The surface covered by this antibody Fv is made mostly of loops. One loop carries two arginines and a phenylalanine, another is rich in acidic residues, and the target's N-terminus and the end of a helix lie at the margins. The target is a 1,4-alpha-glucan branching enzyme from Alphaproteobacteria, or possibly one domain of it.

Target sequence: MSSAHPETDHDRIREWAESHGGRPAKVETEGEGGILRLDFQEPDEDLIEIDWTEFFEIFEDRKLALLLPEGRDSRFNKFVSRD

Starting antibody: VH: EVQLQQSGPELVRPGASMKISCKASGYTFTAYDMNWVKQSHGKNLEWIGLIDPLLGSTSYNQKFKGKATLTVDKSSSTAYMELLSLTSEDSAVYYCARMITGNPGLTAMDYWGQGTTLTVSS VL: QAVVTQESALTTSPGETVTLTCRSSTGALTTDDYVNWVQEKPDHLFTGLIGGENARLPGVPARFSGSLIGDKAALTITGAQTEDEAIYFCALVSFDTTVFGGGTKLTVL

The two are predicted to dock like this:
């Protein structure tokens, strides 16, 4: 499996997402804030599209990083804890 | 409705090359990776590789580097696999399969083509 | 390259719960391994069932569920039906490689 790197810079995440056809989104949960996603318009989930401001508020509150692929360019991404 | 329609069965001679097509319909072609899979002896599956029709990037199983070449034609929503220097070991059924990539919670080969039977005879 | 191992065959009866397993030669499977489950019916009819993080794909009946049990991945069919007779493959999927298991033939009698 090609390696991936964690990214935390907001501008880099937004630029990567937009250049790969992704838009900021979440899945509602019973808890606060929901679960972050990037929406690439793949199969239906109950996604709620949000703006980048709300996206990064949740991202920072949950202390997330976004694993982005190295090597082959891909839409693959995964939200992980910073620590 | 999502469909992947593959080209029909082929009978070819050893040493030849051939190209299998996989025409996609019912979804946005460039939004999904396209995988190719070999099925030998009616059971065993081997992943050959994939192509991202949006980005043009490819990845190959090391076993199939130099054997298979993957391309797409965005204007016709069609993926292609060319197999080179055919031998009897290449006789198999070949499938295209689209893949959800941008959502790791759903990353999956969800829809498959009907298969293309290749027979390499001497 | 990893070797992915599945039971070669299992038999169940309608209404019973059956669990198929999937093991990797390279170590315990985790949620980072994006295990897929795919069903093959006659003739060469392949359908995805379970995707990354054990998600059931849209349109897949609720009786199918994916899980991690110990160091293996598992596909459980709760209340098997006669139409579930098929070959089931697991696959380790990543954004740049996929490795298939040998497949499990499930018979429903």

The structures, and every gain or loss in binding, come from computation and have not been checked by experiment. Antibody residues carry H: for the heavy chain or L: for the light chain, and residues without a prefix belong to the target. Numbering runs sequentially along each chain and follows no antibody scheme.

In the starting model, H:Asp33 forms salt bridges with Arg72 and Arg75, and H:Asp52 also pairs with Arg75. CDR-H3 lies across Glu42, Phe76 and Asn77. From the light chain, L:Asp32 pairs with Lys78 and L:Phe95 rests among Ser2, Pro69, Ser74 and Phe76.

## Variant 1

We begin in CDR-H2 with H:L54F, and the modelled interaction gets weaker. The leucine only grazes His20 and Arg75. With phenylalanine the antibody cannot be placed reliably, so we have no new contacts to explain the loss. We keep the starting design.

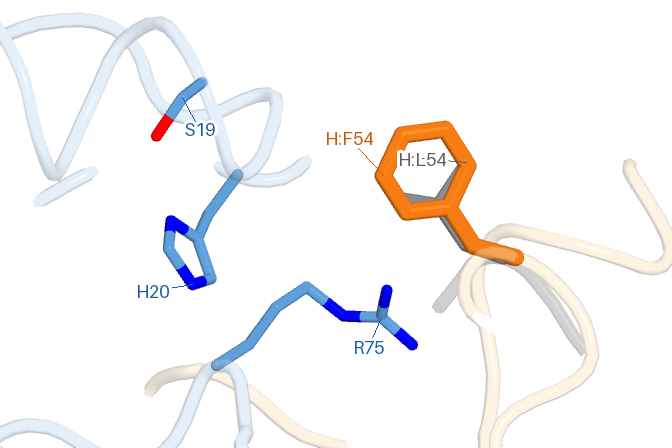
H:L54F is overlaid on the earlier pose near Ser19, His20 and Arg75, with the old side chain gray, the new one orange and the target's residues blue. Here and below, any dashes link polar atoms that lie close in one sampled model; the text goes by what most predictions agree on, which may be fewer bonds.

## Variant 2

L:F95Y, in CDR-L3, is computed to be favorable. Tyrosine keeps the phenylalanine's contacts with Ser2, Pro69, Ser74 and Phe76, along with its backbone hydrogen bond to Arg72. It also leans against Arg72 and hydrogen-bonds to the backbone of Ser3 and Gly71.

The likely lesson is that a ring ending near exposed backbone can profit from a hydroxyl. Elsewhere, H:Leu54 settles against Arg75, while H:Thr101 loses its hold on Glu42 and Phe76. This becomes the best design so far, and we build on it.

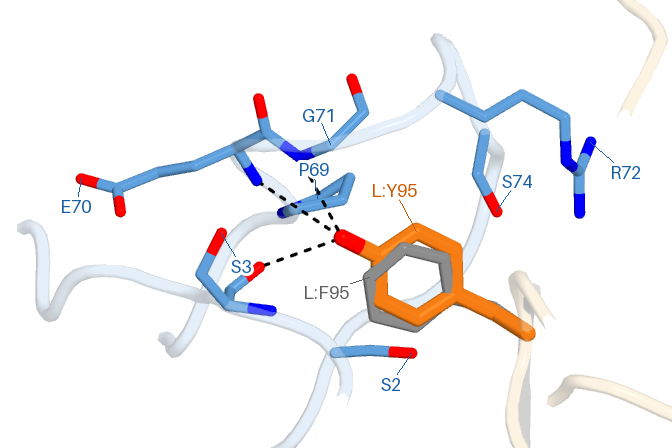
L:F95Y is shown with Ser2, Ser3, Pro69, Gly71, Arg72 and Ser74.

## Variant 3

With H:Y32E/H:P53K/H:L55H, the modelled interaction gets much weaker. H:Tyr32 in CDR-H1 had rested on Pro43. In CDR-H2, H:Pro53 had skimmed Arg75 and H:Leu55 had lain against His20, Asp73 and Ser74.

No dependable pose emerges. The new glutamate would sit near an acidic loop and the lysine near an arginine, so repulsion is plausible, though we cannot blame one substitution.

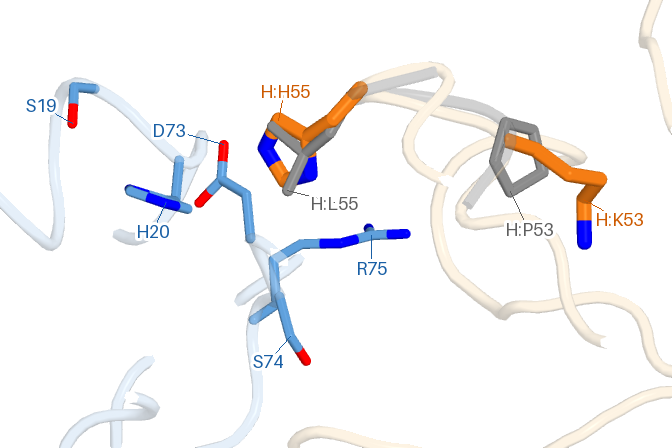
H:L55H and H:P53K are overlaid on the earlier pose beside His20, Asp73, Ser74 and Arg75.

## Variant 4

H:N103Q, in CDR-H3, is computed to be strongly unfavorable. The asparagine makes only glancing contact with Arg37, Glu45 and Asn77. Glutamine offers the same amide with one more methylene, yet the pose becomes uncertain. Such light contacts do not account for the loss; perhaps asparagine helps shape the loop.

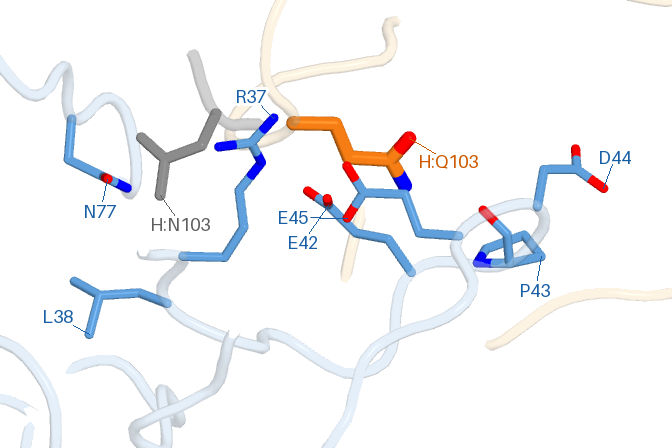
H:N103Q is overlaid on the earlier pose among Arg37, Glu42, Glu45 and Asn77.

## Variant 5

Next comes H:A31E/H:S57P/L:S94N, for which the modelled interaction weakens sharply. H:Ala31 had been at the fringe of Phe40, Gln41, Glu42 and Arg75, and L:Ser94 at the fringe of Ser2. H:Ser57, in CDR-H2, was more closely engaged, hydrogen-bonding to Arg72 and the backbone of Asp73.

Proline has neither a hydroxyl nor a backbone NH, which makes it a reasonable suspect. But the variant has no trustworthy pose, and its substitutions are not tested separately.

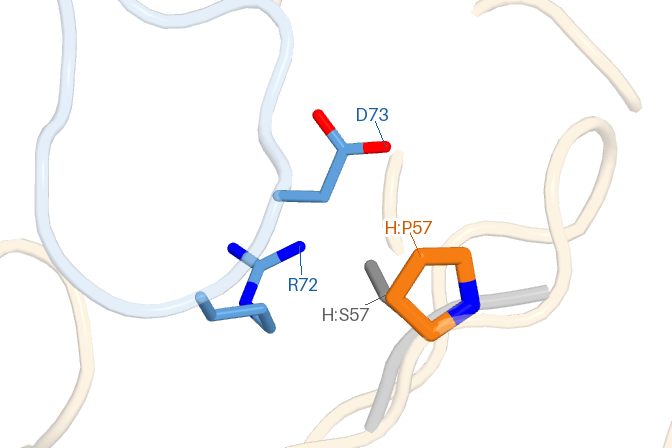
H:S57P is overlaid on the earlier pose next to Arg72 and Asp73.

## Variant 6

H:A31S/L:S94V/L:Y95F leaves the modelled interaction about as strong as before. The pose, however, shifts. L:Phe95 lacks the tyrosine's hydrogen bonds and now meets Ala4, Leu67 and Phe76. H:Ser31 rests on Gln41, and L:Val94 brushes Met1.

H:Asp33 and H:Leu50 let go of Arg72, and H:Leu55 leaves His20, while CDR-H3 gains contacts with Gln41, Arg75 and Asn77. These gains and losses seem to cancel, and we stay with variant 2.

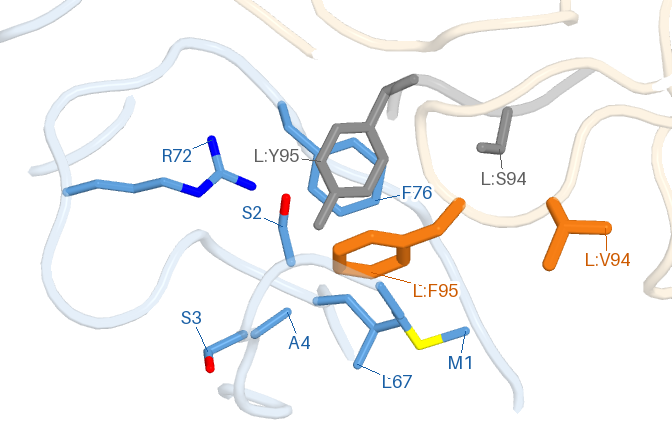
L:Y95F and L:S94V are shown near Met1, Ala4, Leu67 and Phe76, with the old binder laid onto the new pose.

## Variant 7

The combination H:Y32W/H:N103H/L:Y95R is computed to be very unfavorable. It enlarges the ring that rested on Pro43, replaces the lightly engaged CDR-H3 asparagine, and removes the tyrosine that nestled between Pro69 and Phe76. An arginine there would bring positive charge close to Arg72. That may contribute, but without a reliable pose the cause stays open.

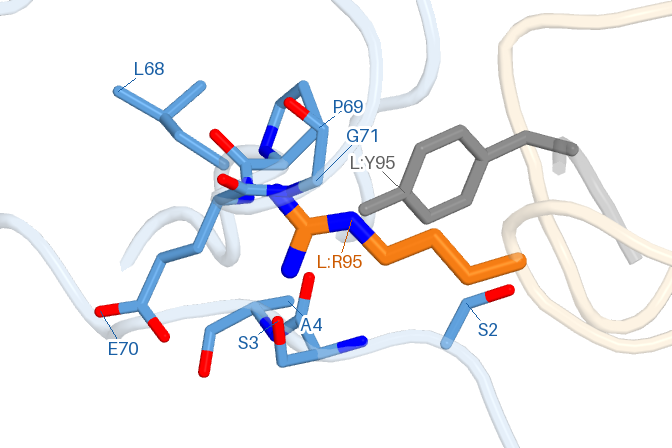
L:Y95R is overlaid on the earlier pose near Ser2, Ser3, Pro69, Glu70 and Gly71.

## Variant 8

The modelled interaction also gets far weaker with H:D33F/H:L55I/H:G102R. Phenylalanine cannot make the salt bridge from H:Asp33 to Arg72. Isoleucine changes the shape presented to His20, Asp73 and Ser74, and arginine adds a long side chain where H:Gly102 just reached Glu42 and Asn77. The complex is too uncertain to inspect, so the lost charge pair is only one candidate explanation.

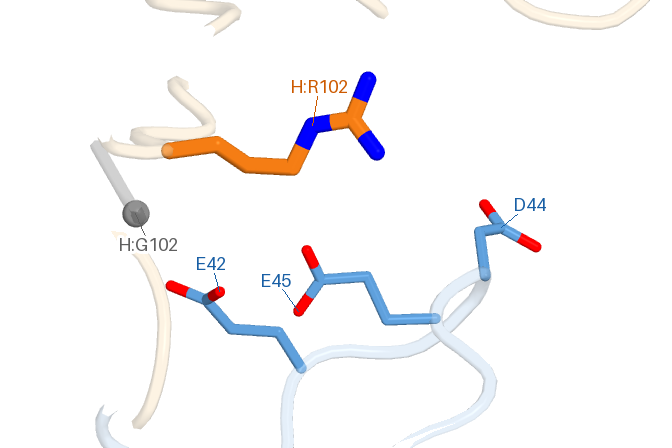
H:G102R is overlaid on the earlier pose beside Glu42, Asp44 and Glu45.

## Variant 9

H:L54G/L:S94G/L:Y95N is computed to be unfavorable. H:Gly54 gives up the leucine's contact with Arg75, and L:Gly94 skims Phe76 where the serine skimmed Ser2. L:Asn95 hydrogen-bonds to Arg72 and Ser74 and still meets Phe76, but it loses Ser2, Pro69 and the backbone of Ser3 and Gly71.

L:Asp96 gains a bond to the Arg72 backbone as well. Apparently the new hydrogen bonds do not repay the surface lost with the leucine and tyrosine.

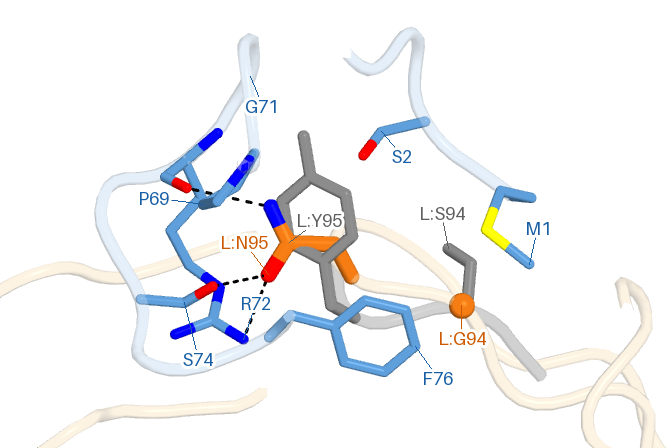
L:Y95N and L:S94G are shown with Ser2, Pro69, Arg72, Ser74 and Phe76.

## Variant 10

With H:T30W/H:L54Y/L:P58G, the modelled interaction gets stronger. In CDR-H1, H:Trp30 keeps the threonine's backbone hydrogen bond to Arg75 and adds contact with Gln41. H:Tyr54 lies against Arg75, as the leucine did. Position 58, in CDR-L2, has no lasting contact with the target before or after.

Flat rings suit the planar ends of glutamine and arginine side chains, which may explain the gain, although these substitutions arrive together. L:Asp96 loses a salt bridge with Arg72. We carry all three forward in the best design so far.

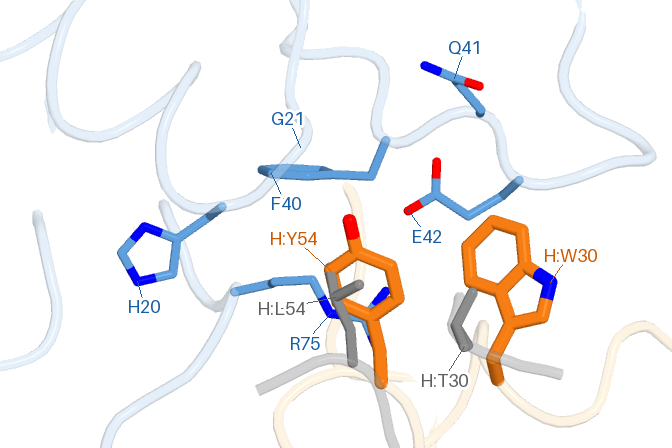
H:L54Y and H:T30W are shown with His20, Gly21, Phe40, Gln41 and Arg75.

## Variant 11

H:G105Y, in CDR-H3, is computed to be highly unfavorable. The glycine only just reaches Lys78, whereas the tyrosine lies against Ile35 and Arg37. Those new contacts do not explain the result, but they remind us that touching more of the target need not improve predicted binding.

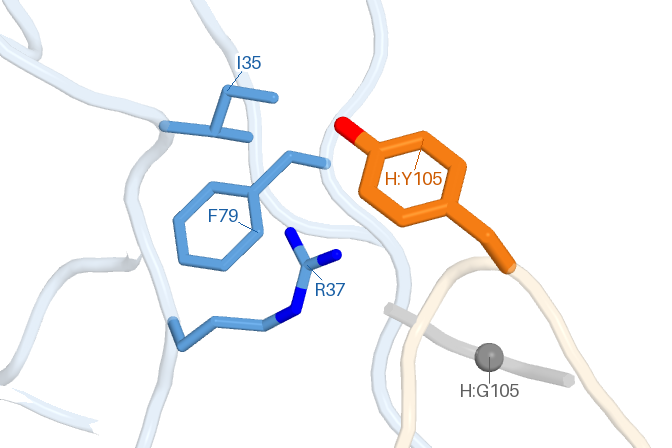
H:G105Y is shown near Ile35, Arg37 and Phe79, with the old binder laid onto the new pose.

## Variant 12

H:W30T restores the original threonine, and the modelled interaction gets much weaker. The tryptophan had covered Gln41 while its backbone bonded to Arg75; without it, no convincing pose is found.

Here we do isolate one substitution. H:Tyr54 and L:Gly58 are still present, and they do not sustain the gain alone. Recalling H:L54F, we might infer that a ring at position 54 needs the tryptophan alongside it.

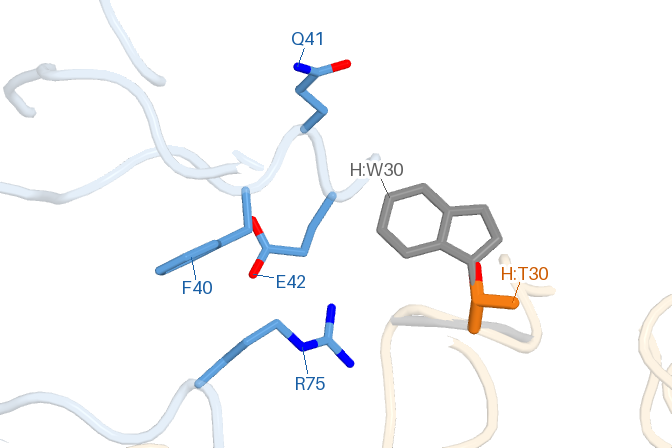
H:W30T is overlaid on the earlier pose by Phe40, Gln41, Glu42 and Arg75.

## Variant 13

For H:W30I/H:N103L/H:G105T, the computed effect is strongly unfavorable. The pose moves, and H:Ile30 merely brushes Arg37 in place of the tryptophan's contacts with Gln41 and Arg75. Neither H:Leu103 nor H:Thr105 keeps the light contacts of its predecessor. L:Tyr95 also loses Arg72 and its bond to the Glu70 backbone. This fits a need for tryptophan at position 30, though CDR-H3 may share the responsibility.

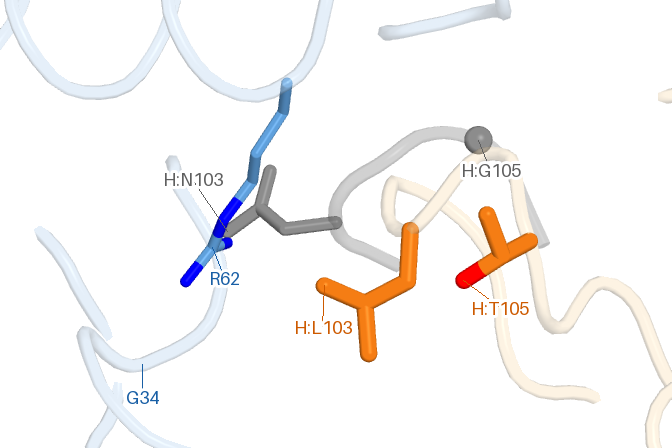
H:N103L and H:G105T are shown with Gly34 and Arg62, with the old binder laid onto the new pose.

## Variant 14

H:N103D/H:G105R/L:D32E makes the modelled interaction far weaker. The first substitution puts a negative charge where the asparagine skirted Arg37, Glu42 and Asn77. The second puts a positive charge where glycine approached Lys78, and the third lengthens the CDR-L1 side chain paired with that lysine. With the placement unresolved, we cannot tell which matters most.

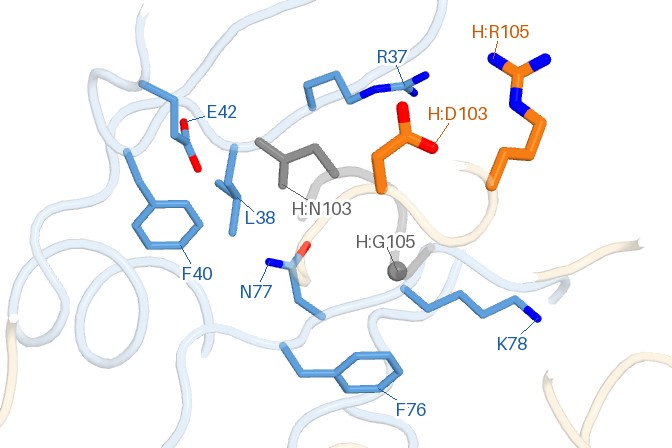
H:N103D and H:G105R are overlaid on the earlier pose near Arg37, Glu42, Asn77 and Lys78.

## Variant 15

H:L50I/H:G102A/H:G105R is computed to be favorable. H:Ile50, in CDR-H2, keeps the leucine's contact with Arg72. Where H:Gly102 hardly met Asn77, alanine tucks against Phe40 and Arg75 and makes a backbone hydrogen bond to Asn77. H:Arg105 trades the glycine's faint contact with Lys78 for a salt bridge to Glu45, despite the like charge of nearby Arg37.

In addition, H:Ser59 now meets Arg72, H:Ile100 meets Glu42 and L:Asp32 meets Met1. A methyl filling a small gap and a new charge pair are both plausible contributors. Since variant 14 also had H:Arg105, its effect seems to depend on the accompanying residues. This is now the best design so far.

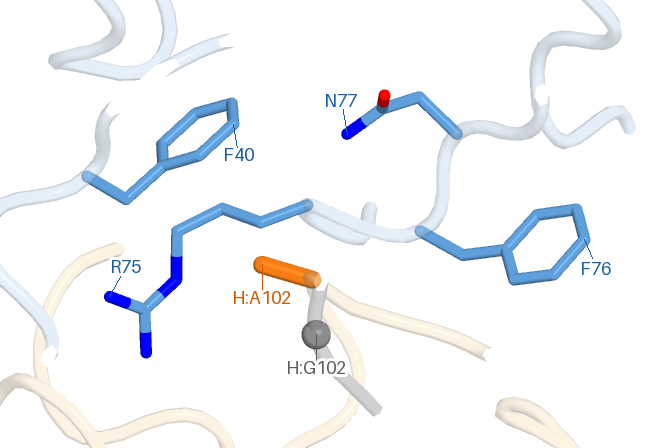
H:G102A is shown with Phe40, Arg75, Phe76 and Asn77.

## Variant 16

After H:N103T, the modelled interaction is weaker. The asparagine sat loosely by Glu42, Asp44 and Glu45, and threonine forms a hydrogen bond to Glu42. Meanwhile H:Ile100 loses Glu42, H:Ala102 loses its bond to Asn77, and L:Asp32 leaves Met1. The branched side chain may disturb the loop enough to outweigh its own new bond.

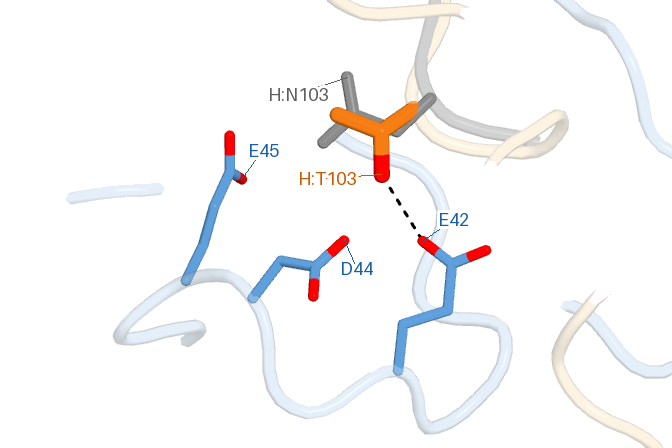
H:N103T is shown beside Glu42, Asp44 and Glu45.

## Variant 17

H:W30A/H:Y54F/H:T101P is computed to be very unfavorable. Alanine removes the ring over Gln41, and phenylalanine removes the hydroxyl from a tyrosine that now touches His20, Gly21 and Arg75. Proline constrains CDR-H3 where the threonine ran lightly along Arg72 and Ser74 to Asn77. No firm pose results. Losing the tryptophan could be enough, judging from variant 12, but the other substitutions may also hurt.

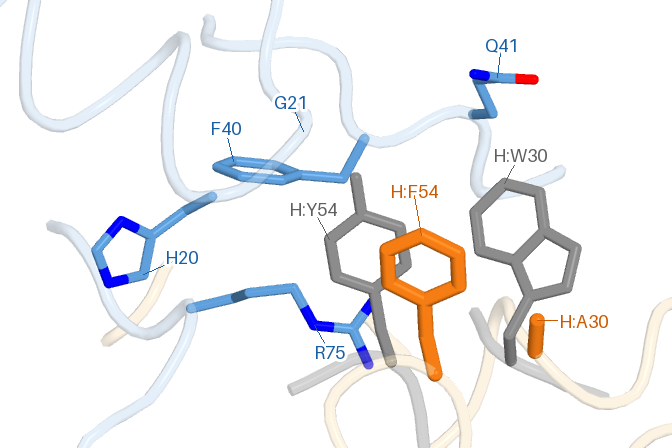
H:Y54F and H:W30A are overlaid on the earlier pose near His20, Gly21, Gln41 and Arg75.

## Variant 18

With H:D33W/H:L55K/L:E53D, the modelled interaction weakens greatly. H:Asp33 had paired with both Arg72 and Arg75, H:Leu55 had lain against His20 and Asp73 to Arg75, and L:Glu53 in CDR-L2 had grazed Lys78. The pose is again uncertain. Removing an acid and adding a lysine beside the arginine loop probably spoils the charge match, though neither change is isolated.

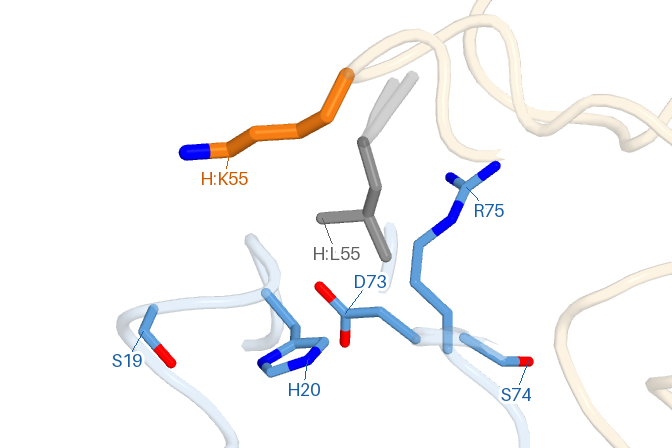
H:L55K is overlaid on the earlier pose beside His20, Asp73, Ser74 and Arg75.

## What this target wants

The best design overall is variant 15, carrying H:T30W/H:L50I/H:L54Y/H:G102A/H:G105R/L:P58G/L:F95Y. Its modelled interaction is much stronger than that of the starting antibody, and its interface is predicted with moderate confidence.

Final antibody: VH: EVQLQQSGPELVRPGASMKISCKASGYTFWAYDMNWVKQSHGKNLEWIGIIDPYLGSTSYNQKFKGKATLTVDKSSSTAYMELLSLTSEDSAVYYCARMITANPRLTAMDYWGQGTTLTVSS VL: QAVVTQESALTTSPGETVTLTCRSSTGALTTDDYVNWVQEKPDHLFTGLIGGENARLGGVPARFSGSLIGDKAALTITGAQTEDEAIYFCALVSYDTTVFGGGTKLTVL

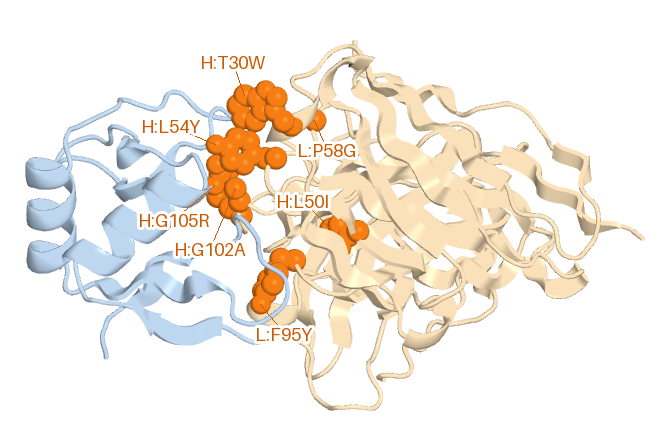
The whole final complex is shown with the target pale blue, the binder pale orange and the side chains that differ from the start as orange spheres.

The predictions favor a binder that surrounds the loop from Arg72 to Lys78 with acids and close-fitting side chains. H:Asp33 and H:Asp52 answer the arginines, and L:Asp32 answers Lys78. H:Ile50, H:Tyr54 and H:Leu55 supply nonpolar surface, H:Ser57 supplies hydrogen bonds, and H:Pro104 covers Phe76.

The clearest individual preferences are tryptophan at H:30, against Gln41, and tyrosine at L:95, where the ring meets Pro69 and Phe76 and the hydroxyl can reach target backbone. In CDR-H3, the predictions favor keeping H:Asn103, with a small alanine at H:102 and an arginine at H:105 facing Glu45, although the evidence for those last two comes from a combined change.

They argue against shrinking H:Trp30, putting tyrosine at H:105, or placing a ring at H:54 without the tryptophan. More tentatively, they discourage removing acids or adding positive charge beside Arg72 and Arg75. They also advise against replacing H:Asn103 just because its contacts look slight, since every variant that does so is computed to be unfavorable.